A tryptophan, flanked by a phenylalanine and by basic side chains, marks one side of a largely helical site on a DUF2513 domain-containing protein from Spirochaetota. Across the site, a helix presents a stripe of acidic residues. The binder is an antibody Fv. Every structure and every statement about binding here is a computational prediction, and none comes from an assay.

Target: MSIEQHTLDSEFELMLDHLALRSKSPKFDIRDIEQELHHLLVYQGQDWVGRGEIKNAEIQGHVYAYQVFLKRWKDKHPENGTS

Starting antibody: VH: QVQLVQSGAEVKKPGASVKVSCKASGYTFTESSMHWVRQAPGQGLEWIGYILPFSGTAYYNQKFKNRVTMTRDTSTSTAYMELSRLRSEDTAVYYCARRDIGTLDTPSGFSIWGQGTTLTVSS VL: DIQMTQSPSSLSASVGDRVTITCKASQSDDPSISGYLNWYQQKPGKAPKLLIYAASVLLSGVPSRFSGSGSGTDFTLTISPVQAEDFATYYCQQRQGRDFTFGAGTKLELK

Backbone model:
Amino acid sequence: MSIEQHTLDSEFELMLDHLALRSKSPKFDIRDIEQELHHLLVYQGQDWVGRGEIKNAEIQGHVYAYQVFLKRWKDKHPENGTS
Amino acid sequence: QVQLVQSGAEVKKPGASVKVSCKASGYTFTESSMHWVRQAPGQGLEWIGYILPFSGTAYYNQKFKNRVTMTRDTSTSTAYMELSRLRSEDTAVYYCARRDIGTLDTPSGFSIWGQGTTLTVSS
Amino acid sequence: DIQMTQSPSSLSASVGDRVTITCKASQSDDPSISGYLNWYQQKPGKAPKLLIYAASVLLSGVPSRFSGSGSGTDFTLTISPVQAEDFATYYCQQRQGRDFTFGAGTKLELK
Repeated sequence: MSIEQHTLDSEFELMLDHLALRSKSPKFDIRDIEQELHHLLVYQGQDWVGRGEIKNAEIQGHVYAYQVFLKRWKDKHPENGTS
Repeated sequence: QVQLVQSGAEVKKPGASVKVSCKASGYTFTESSMHWVRQAPGQGLEWIGYILPFSGTAYYNQKFKNRVTMTRDTSTSTAYMELSRLRSEDTAVYYCARRDIGTLDTPSGFSIWGQGTTLTVSS
Repeated sequence: DIQMTQSPSSLSASVGDRVTITCKASQSDDPSISGYLNWYQQKPGKAPKLLIYAASVLLSGVPSRFSGSGSGTDFTLTISPVQAEDFATYYCQQRQGRDFTFGAGTKLELK
């Protein structure tokens, strides 16, 4: 298993757990999560400087965590979808 | 109903290897991590490591890092743990256990356990 | 290394008693993966069952006579009142990062 794959999986798991815990806060707002994911995707797509394989793996892990979290949130709160 | 069903008891000699299977059903196998825990006779629980089924990446307790390999087959929803260079001290019941990663409703603990696989290592 | 000190190693109780089991967990400085403290029950010949996660949250279906408390490095599991089905071994567990550690266990026996 490459160091990049281990990094991606670790950052995914850790971030997903963090988002779940954060969602228990009274101040939690799902719109902040959506905005943060948008910023991550923009940042990921702008790799003009070449951040390196480890940093790219970290970012990809975080992107996946936000995407899985948002899907789980929307499944639990279907009123946020179309009817 | 979520179930983890493990392979049957094993008897091995020192120096051999063993591969234990854990078949998952009733949930999406790739959305959880699969842990392995052992318990020697009359002793407590000892964590061995875990695998992320979606990628096959595994993380091991440093004590076992050089002797354990965890794999999975997503087409059969089955996790495997192989322990090599067996010693008498490896005699134990081996459990697989599911941990849900970052769920909104379920805990971060090991929520579902297999029935255990007894390994006896004797000369 | 995660270190877990669980006490006592065994205790005797009668049905109706209040019992307290303690667990001292390694301190974690990682704010993204601070230690999770979980409690498990195990009966002879059976796999462990999760009772409590995040130190104090009961799993669905766990009787309210079980409670967990604590913070920092010191945690307790309380059973009040003890019932006949509660005679078992109890384990705490901590997670720090990707490392998981169980306490040595506390055997609760009928007096």

Numbering is sequential along each chain. Antibody residues are marked heavy or light, and unmarked residues belong to the target.

At the start, heavy R99 and light R95 form salt bridges with the target's E13 and D17. In CDR-H3, heavy L104 lies against F69, R72, W73 and K76, while heavy D105 pairs with K76. Each variant is made from, and compared with, the incumbent, the highest-ranked design up to that point.

## Variant 1: across the heavy loops

What does heavy E31A/G56I/L104S do? The predicted effect is negative, and the antibody can no longer be placed reliably on the target. Heavy E31 and G56 have no stable contacts to lose, whereas heavy L104 covers the patch around W73. Serine is probably too small and polar to replace it, although the three swaps cannot be separated.

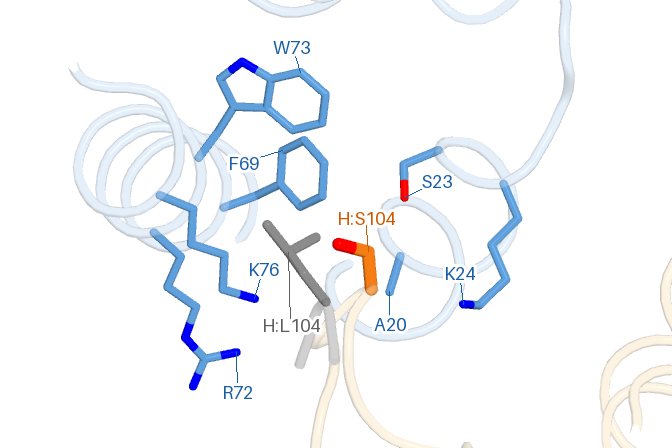
Heavy L104S near F69, R72, W73 and K76, with the old side chain gray, the new one orange and target residues blue. The close-ups each come from a single predicted structure, whose polar contacts are dashed; the text counts only contacts that most of the models share.

## Variant 2: H1, H2 and L1

How does heavy E31D/T57N with light I33G fare? It ranks lower, with no dependable model of the complex. Of the original residues, only heavy T57 engages the target, resting against H6. Losing its branched side chain may matter, and glycine could loosen CDR-L1, but neither cause is isolated here.

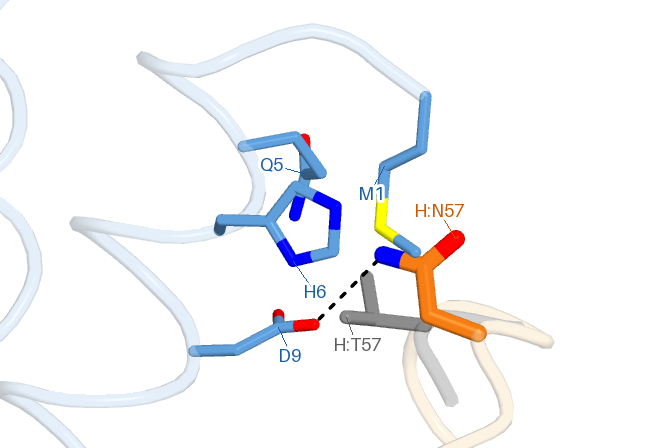
Heavy T57N beside target M1, Q5, H6 and D9.

## Variant 3: neighbours in L1

What happens with light P31Y/S32R? The pair is predicted to improve binding. Beforehand, light P31 has no lasting contact and light S32 only grazes H18. Afterwards, the tyrosine lies against M15 and H18, and the arginine forms a salt bridge with E11 while leaning on L14. Elsewhere, heavy Y59 meets H6 and S10, and light Y36 meets D17.

Longer side chains plausibly let this loop reach nonpolar surface and an opposite charge. The swaps share the credit, and both pass into the new incumbent.

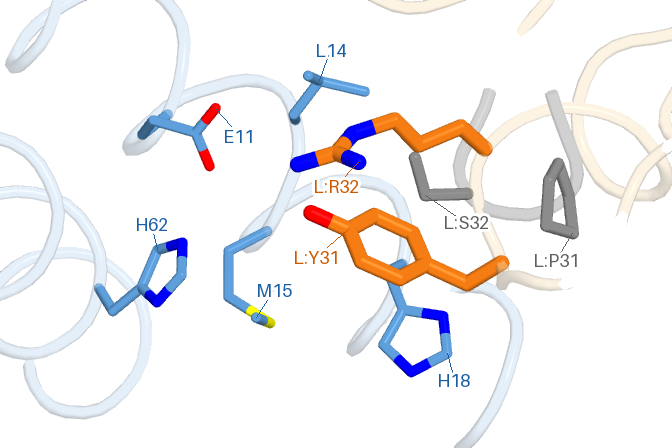
Light P31Y/S32R with target E11, L14, M15 and H18.

## Variant 4: H1, H3 and L3

Where does heavy E31Y/G102R with light R98N rank? Far lower, and its position on the target becomes uncertain. In the incumbent, the backbone of heavy G102 hydrogen-bonds to D17 and R72, an approach so close that it may leave no room for arginine. The other swaps could contribute, since light R98 hydrogen-bonds to S10 and heavy E31 brushes R72.

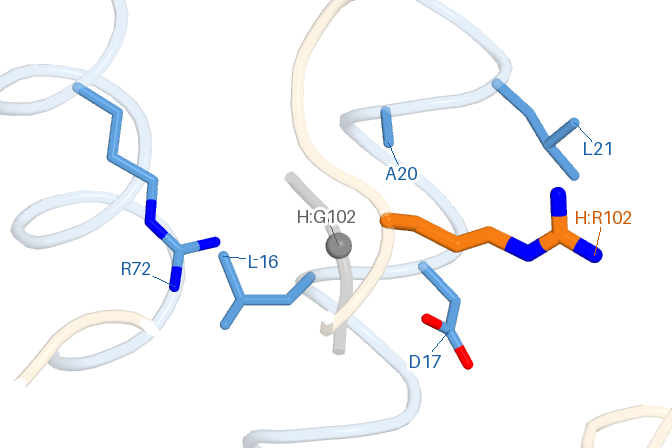
Heavy G102R among target L16, D17, A20, L21 and R72.

## Variant 5: H2 and H3

What is the effect of heavy S55N/I101L? It is expected to reduce affinity. The asparagine keeps serine's hydrogen bond to D9 and adds contact with M1. Leucine, like isoleucine, rests on E13 and bonds to R72 through its backbone. The losses lie elsewhere: heavy L52 leaves D9, and heavy T57 leaves H6 and D9. These may outweigh the gains, which include light R98 reaching L14.

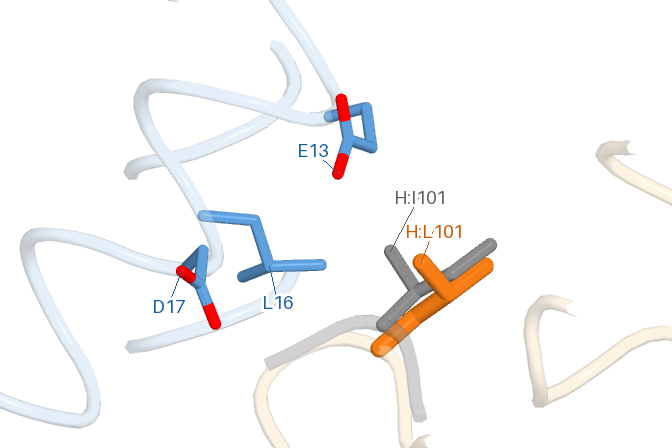
Heavy I101L beside target E13, L16 and D17.

## Variant 6: an isomer in H3

And heavy I101L alone? This too ranks lower, so the swap carries a cost of its own. Its contacts with E13 and R72 persist, but heavy L52 again parts from D9. Isoleucine branches nearer the backbone than leucine, and that shape may help the neighbouring loops sit together on the helix.

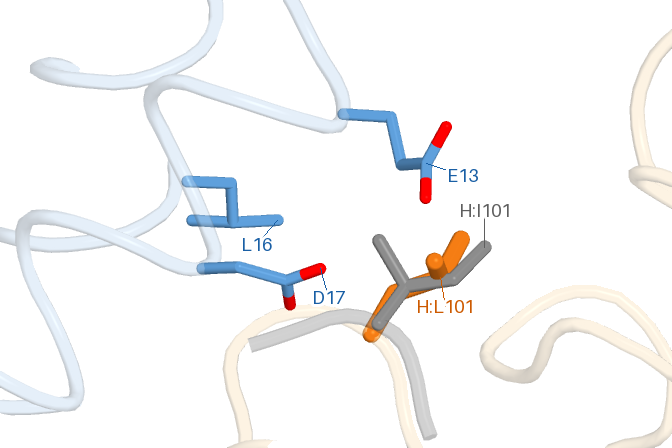
The single swap heavy I101L with target E13, L16 and D17.

## Variant 7: across the light loops

How does light S34D/V57Y/R98T compare? It ranks higher and becomes the incumbent. Light position 34 has no regular partner before or after. Light Y57 reaches K24, which valine does not, and an aromatic ring suits the long hydrocarbon stem of a lysine. Light T98 only skims S10, giving up arginine's hydrogen bond, and heavy R99 loses its salt bridge to E13.

The tyrosine is a plausible source of the gain, but no variant tests it alone. All three swaps carry forward.

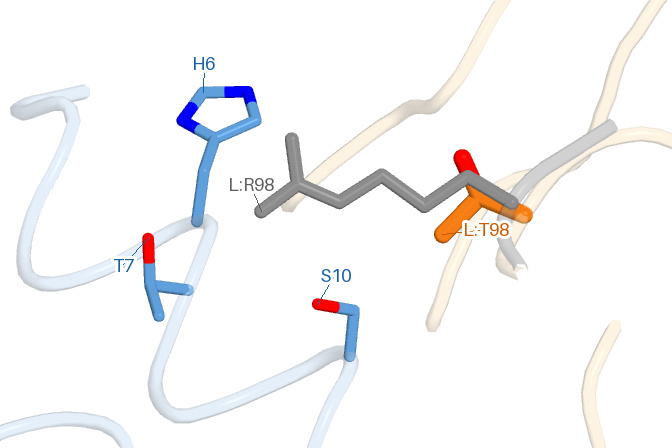
Light R98T near target H6, T7 and S10.

## Variant 8: H1 and H2

What comes of heavy E31D/T57N on this incumbent? The predicted effect is strongly negative. Heavy T57 now nestles against M1, H6 and D9 and hydrogen-bonds to D9. Asparagine retains that bond and the M1 contact but loses the rest of the fit. Heavy S55 lets go of D9, and heavy Y59 trades its bonds to the backbone of H6 and S10 for bonding to D9. Heavy D31 gains only a faint touch on R72.

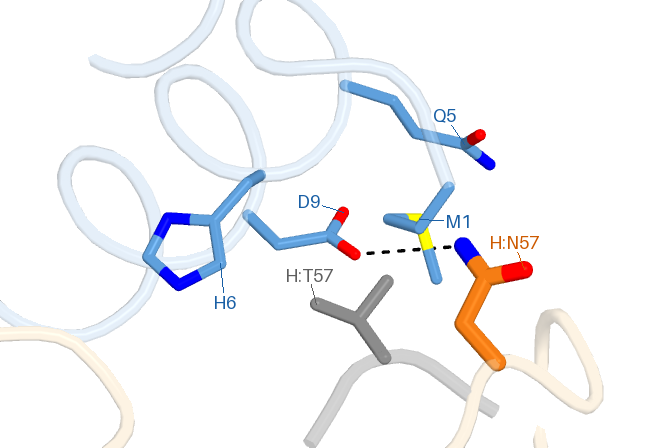
Heavy T57N with target M1, Q5, H6 and D9.

## Variant 9: a threonine in H2

What does heavy T57N do by itself? It is predicted to impair binding. Again the close fit against H6 and D9 disappears, heavy S55 loses its hydrogen bond, and heavy Y59 shifts toward D9. Threonine's hydroxyl and methyl groups seem to organise this stretch of CDR-H2. The drop is smaller than in variant 8, suggesting that heavy E31D adds a penalty there, one the contacts do not explain.

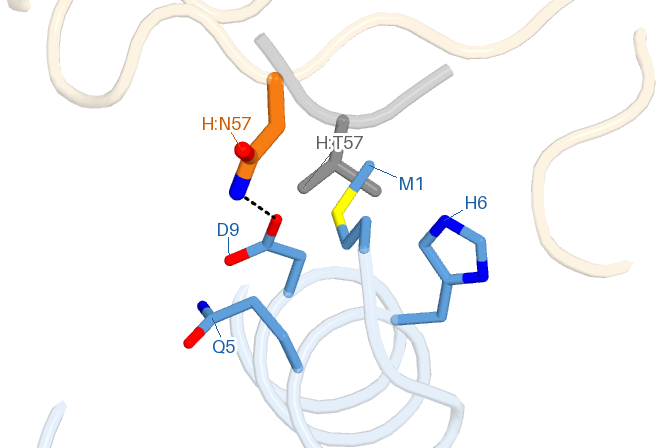
The single swap heavy T57N near target M1, H6 and D9.

## Variant 10: an aspartate in H3

How does heavy D105V turn out? It is expected to reduce affinity sharply. Aspartate forms a salt bridge with K76, whereas valine hardly reaches that lysine, and no other contact changes. The likeliest reading is that this basic part of the site favours a negative charge, which a nonpolar side chain cannot supply.

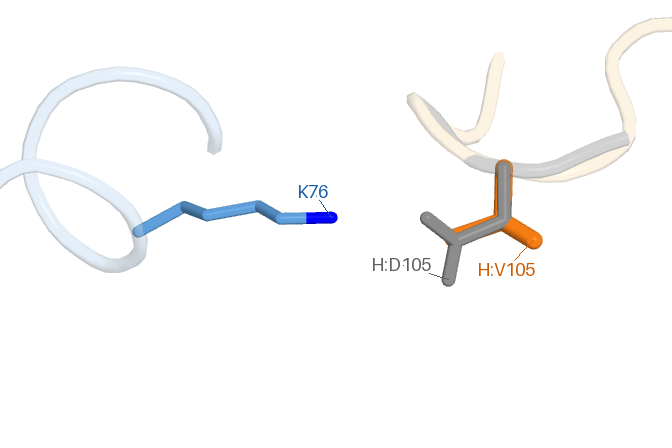
Heavy D105V beside target K76.

## Variant 11: a serine in H3

Where does heavy S108G land? It ranks below the incumbent. Serine has no consistent contact, and glycine comes only marginally within reach of D17. Over in CDR-H2, heavy S55 and T57 lose their hydrogen bonds to D9, while heavy Y59 gains contact with M1 and D9. A more flexible CDR-H3 might alter how the antibody sits, but the local contacts give no clear explanation.

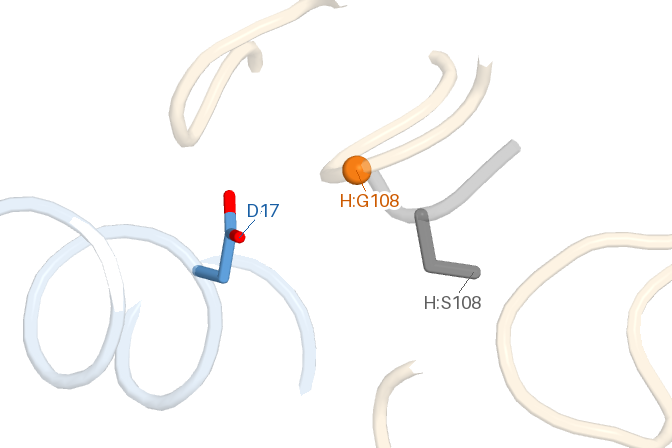
Heavy S108G beside target D17.

## Variant 12: a pair in H2 and H3

What follows from heavy T57N/L104F? A large predicted loss of binding. Phenylalanine keeps leucine's backbone bond to K24 and its contacts with F69, W73 and K76, and it adds R72. The asparagine brings the same CDR-H2 rearrangement as before. Because heavy T57N alone costs less, the ring probably adds to the penalty, at least in this pairing. Touching more residues need not mean fitting them better.

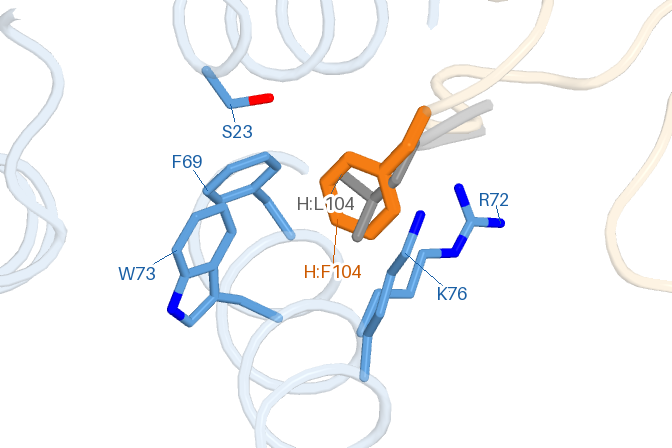
Heavy L104F among target F69, R72, W73 and K76.

## Variant 13: H2, H3 and L3

How does heavy L52R/P107Y with light G97V perform? It ranks far lower. The arginine turns leucine's simple contact with D9 into a salt bridge and reaches F12 and E13, and heavy R99 regains E13. However, the tyrosine loses proline's contacts with L21 and K24, and heavy Y59 loses its bonds to the target backbone. Light position 97 merely moves its glancing contact from L14 to S10. The new charge pairs appear not to repay the lost fit, though no single swap can be blamed.

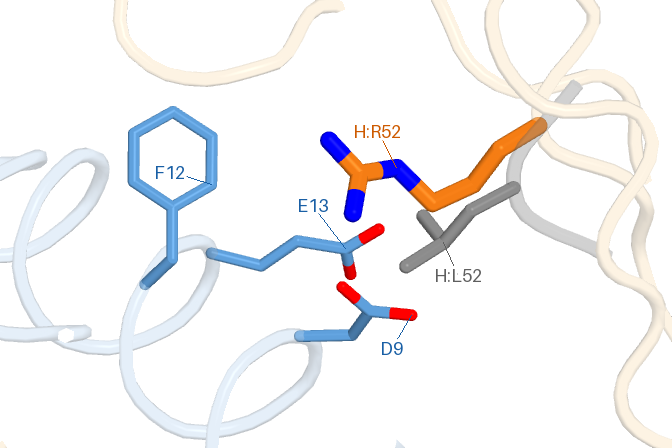
Heavy L52R with target D9, F12 and E13.

## Variant 14: around the acidic stripe

What about heavy L52K with light Y36Q/R95W? The predicted effect is negative. The lysine stays against D9 and adds a salt bridge to E13. The glutamine rests on L14 and hydrogen-bonds to D17, both of which tyrosine only brushes. The tryptophan covers S10, E13 and L14 but gives up the salt bridges of light R95 to E13 and D17. Removing that charge from an acidic surface is a plausible cost, as are the CDR-H2 contacts lost at heavy Y50, S55 and T57.

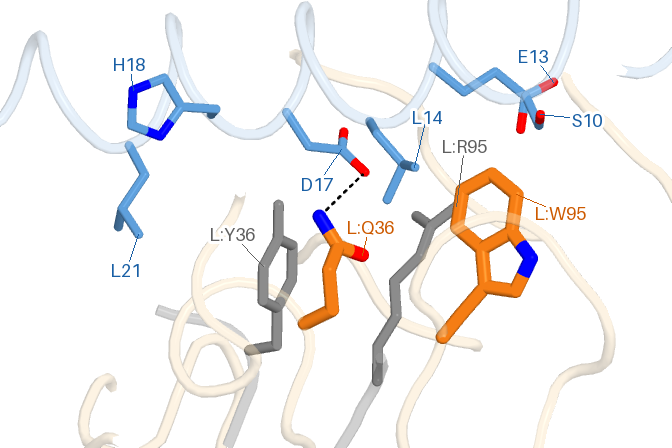
Light Y36Q/R95W near target S10, E13, L14 and D17.

## Variant 15: H2, H3 and L1

What does heavy A58N/L104D with light Y36D bring? It is predicted to impair binding severely, and no trustworthy arrangement of the complex emerges. One aspartate replaces the leucine lying against F69 and W73, and the other lands near D17, where like charges may repel. Heavy A58N might also disturb a backbone hydrogen bond to H6. Any of these could contribute.

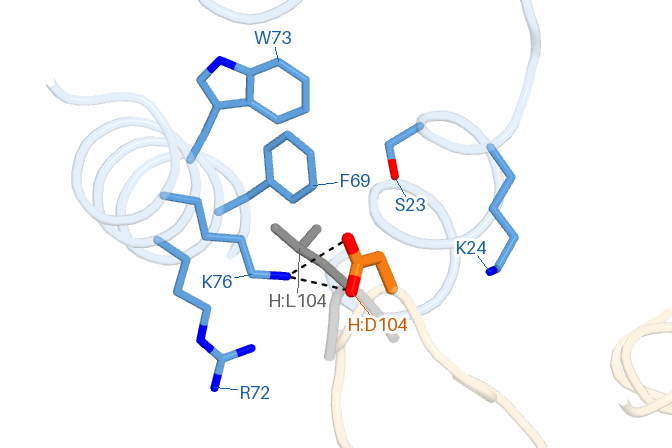
Heavy L104D among target K24, F69, R72, W73 and K76.

## Variant 16: an arginine in H3

How does heavy R99K fare? It is expected to enhance affinity, and the variant becomes the incumbent. Lysine preserves the salt bridge to D17, and heavy L52 gains contact with E13. In the outgoing incumbent, arginine pairs only with D17, so a slimmer cation may do the same job while letting nearby residues settle closer.

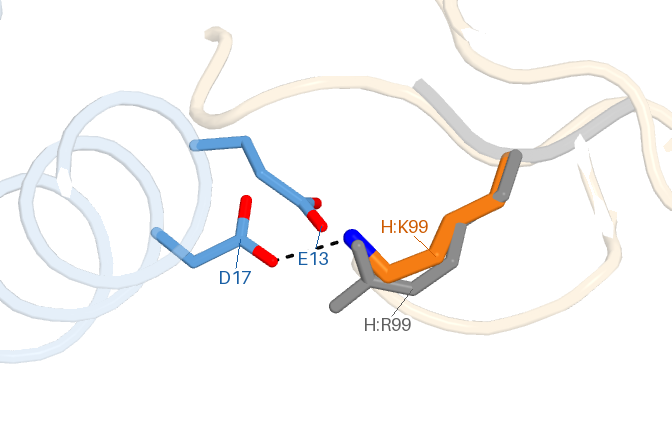
Heavy R99K with target E13 and D17.

## Variant 17: nonpolar residues in H2 and H3

What is the result of heavy F54Y/I101L? The variant ranks much lower. Heavy F54 sits against F12, whereas tyrosine makes only fleeting contact with F12 and D9. Heavy I101 now reaches L16 as well as E13, and leucine loses L16 while keeping the backbone bond to R72. The leucine is already unfavourable in variant 6, and the added hydroxyl may compound this by displacing the ring.

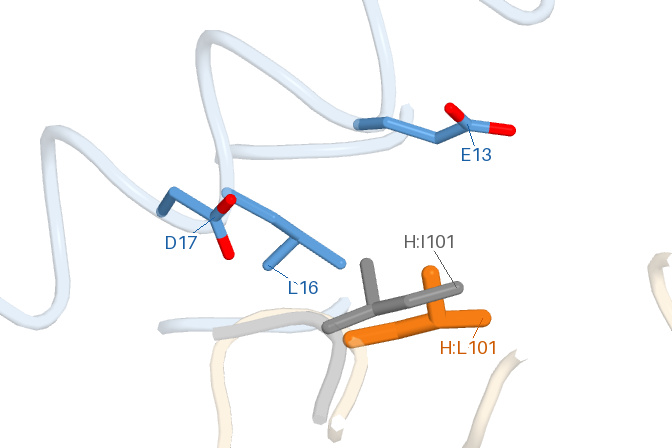
Heavy I101L near target E13, L16 and D17.

## Variant 18: a threonine in H3

What does heavy T103S do? Predicted binding is essentially unchanged, and the incumbent stays. Both side chains merely graze A20 and R72. Heavy L104 gains a backbone bond to K24 but loses W73, while heavy P107 picks up A20 and L21. These shifts may cancel, and the methyl group seems to matter little here.

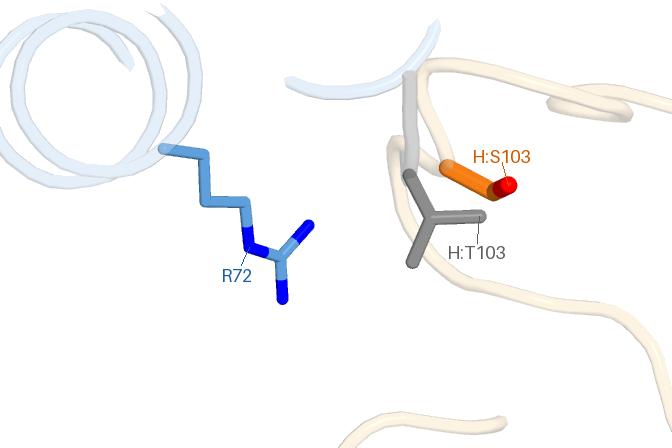
Heavy T103S beside target R72.

## What the predictions favour

The best design overall is variant 16, which carries heavy R99K and light P31Y/S32R/S34D/V57Y/R98T. It ranks far higher than the start, and its interface is modelled with moderate confidence.

Final antibody: VH: QVQLVQSGAEVKKPGASVKVSCKASGYTFTESSMHWVRQAPGQGLEWIGYILPFSGTAYYNQKFKNRVTMTRDTSTSTAYMELSRLRSEDTAVYYCARKDIGTLDTPSGFSIWGQGTTLTVSS VL: DIQMTQSPSSLSASVGDRVTITCKASQSDDYRIDGYLNWYQQKPGKAPKLLIYAASYLLSGVPSRFSGSGSGTDFTLTISPVQAEDFATYYCQQRQGTDFTFGAGTKLELK

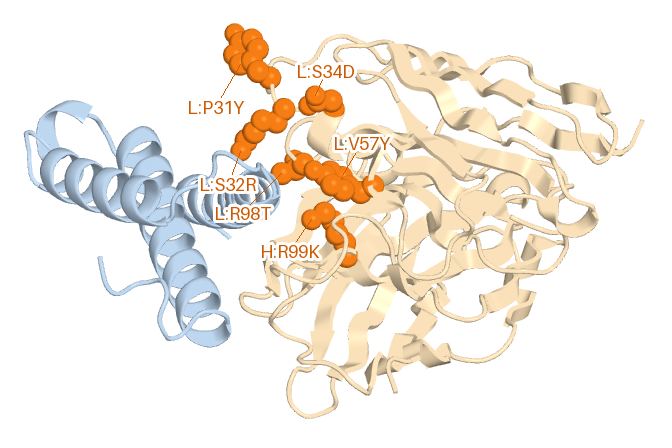
The whole final complex, with the target pale blue, the antibody pale orange and side chains that differ from the start as orange spheres.

At the acidic centre, the predictions favour well-placed positive charges: light R95 against E13 and D17, and lysine over arginine at heavy 99, facing D17. Heavy Y50 adds a hydrogen bond to E13. Beside them, CDR-H3 does best with isoleucine at heavy 101, and glycine at heavy 102 brings the backbone up to D17 and R72.

Toward the target's N-terminus, the favoured CDR-H2 offers small hydroxyl side chains to D9 from heavy S55 and T57, nonpolar surface from heavy L52 and F54, and a tyrosine at heavy 59 that bonds to the helix backbone. Around W73, the preference is for leucine at heavy 104 and aspartate at heavy 105, although the latter's salt bridge to K76 is not among the final model's main contacts.

On the light chain, Y53 and Y57 lay aromatic rings against K24. Light Y31 and R32 are favoured as a pair, though their initial contacts are likewise not prominent in the final model.

The clearest swaps to avoid are heavy T57N, I101L, D105V and S108G, each of which ranks lower alone. Evidence against replacing heavy G102, heavy L104 or light R95 comes only from combinations. In these predictions, a new salt bridge or a larger ring does not pay when it comes with a poorer fit of CDR-H2 against H6 and D9.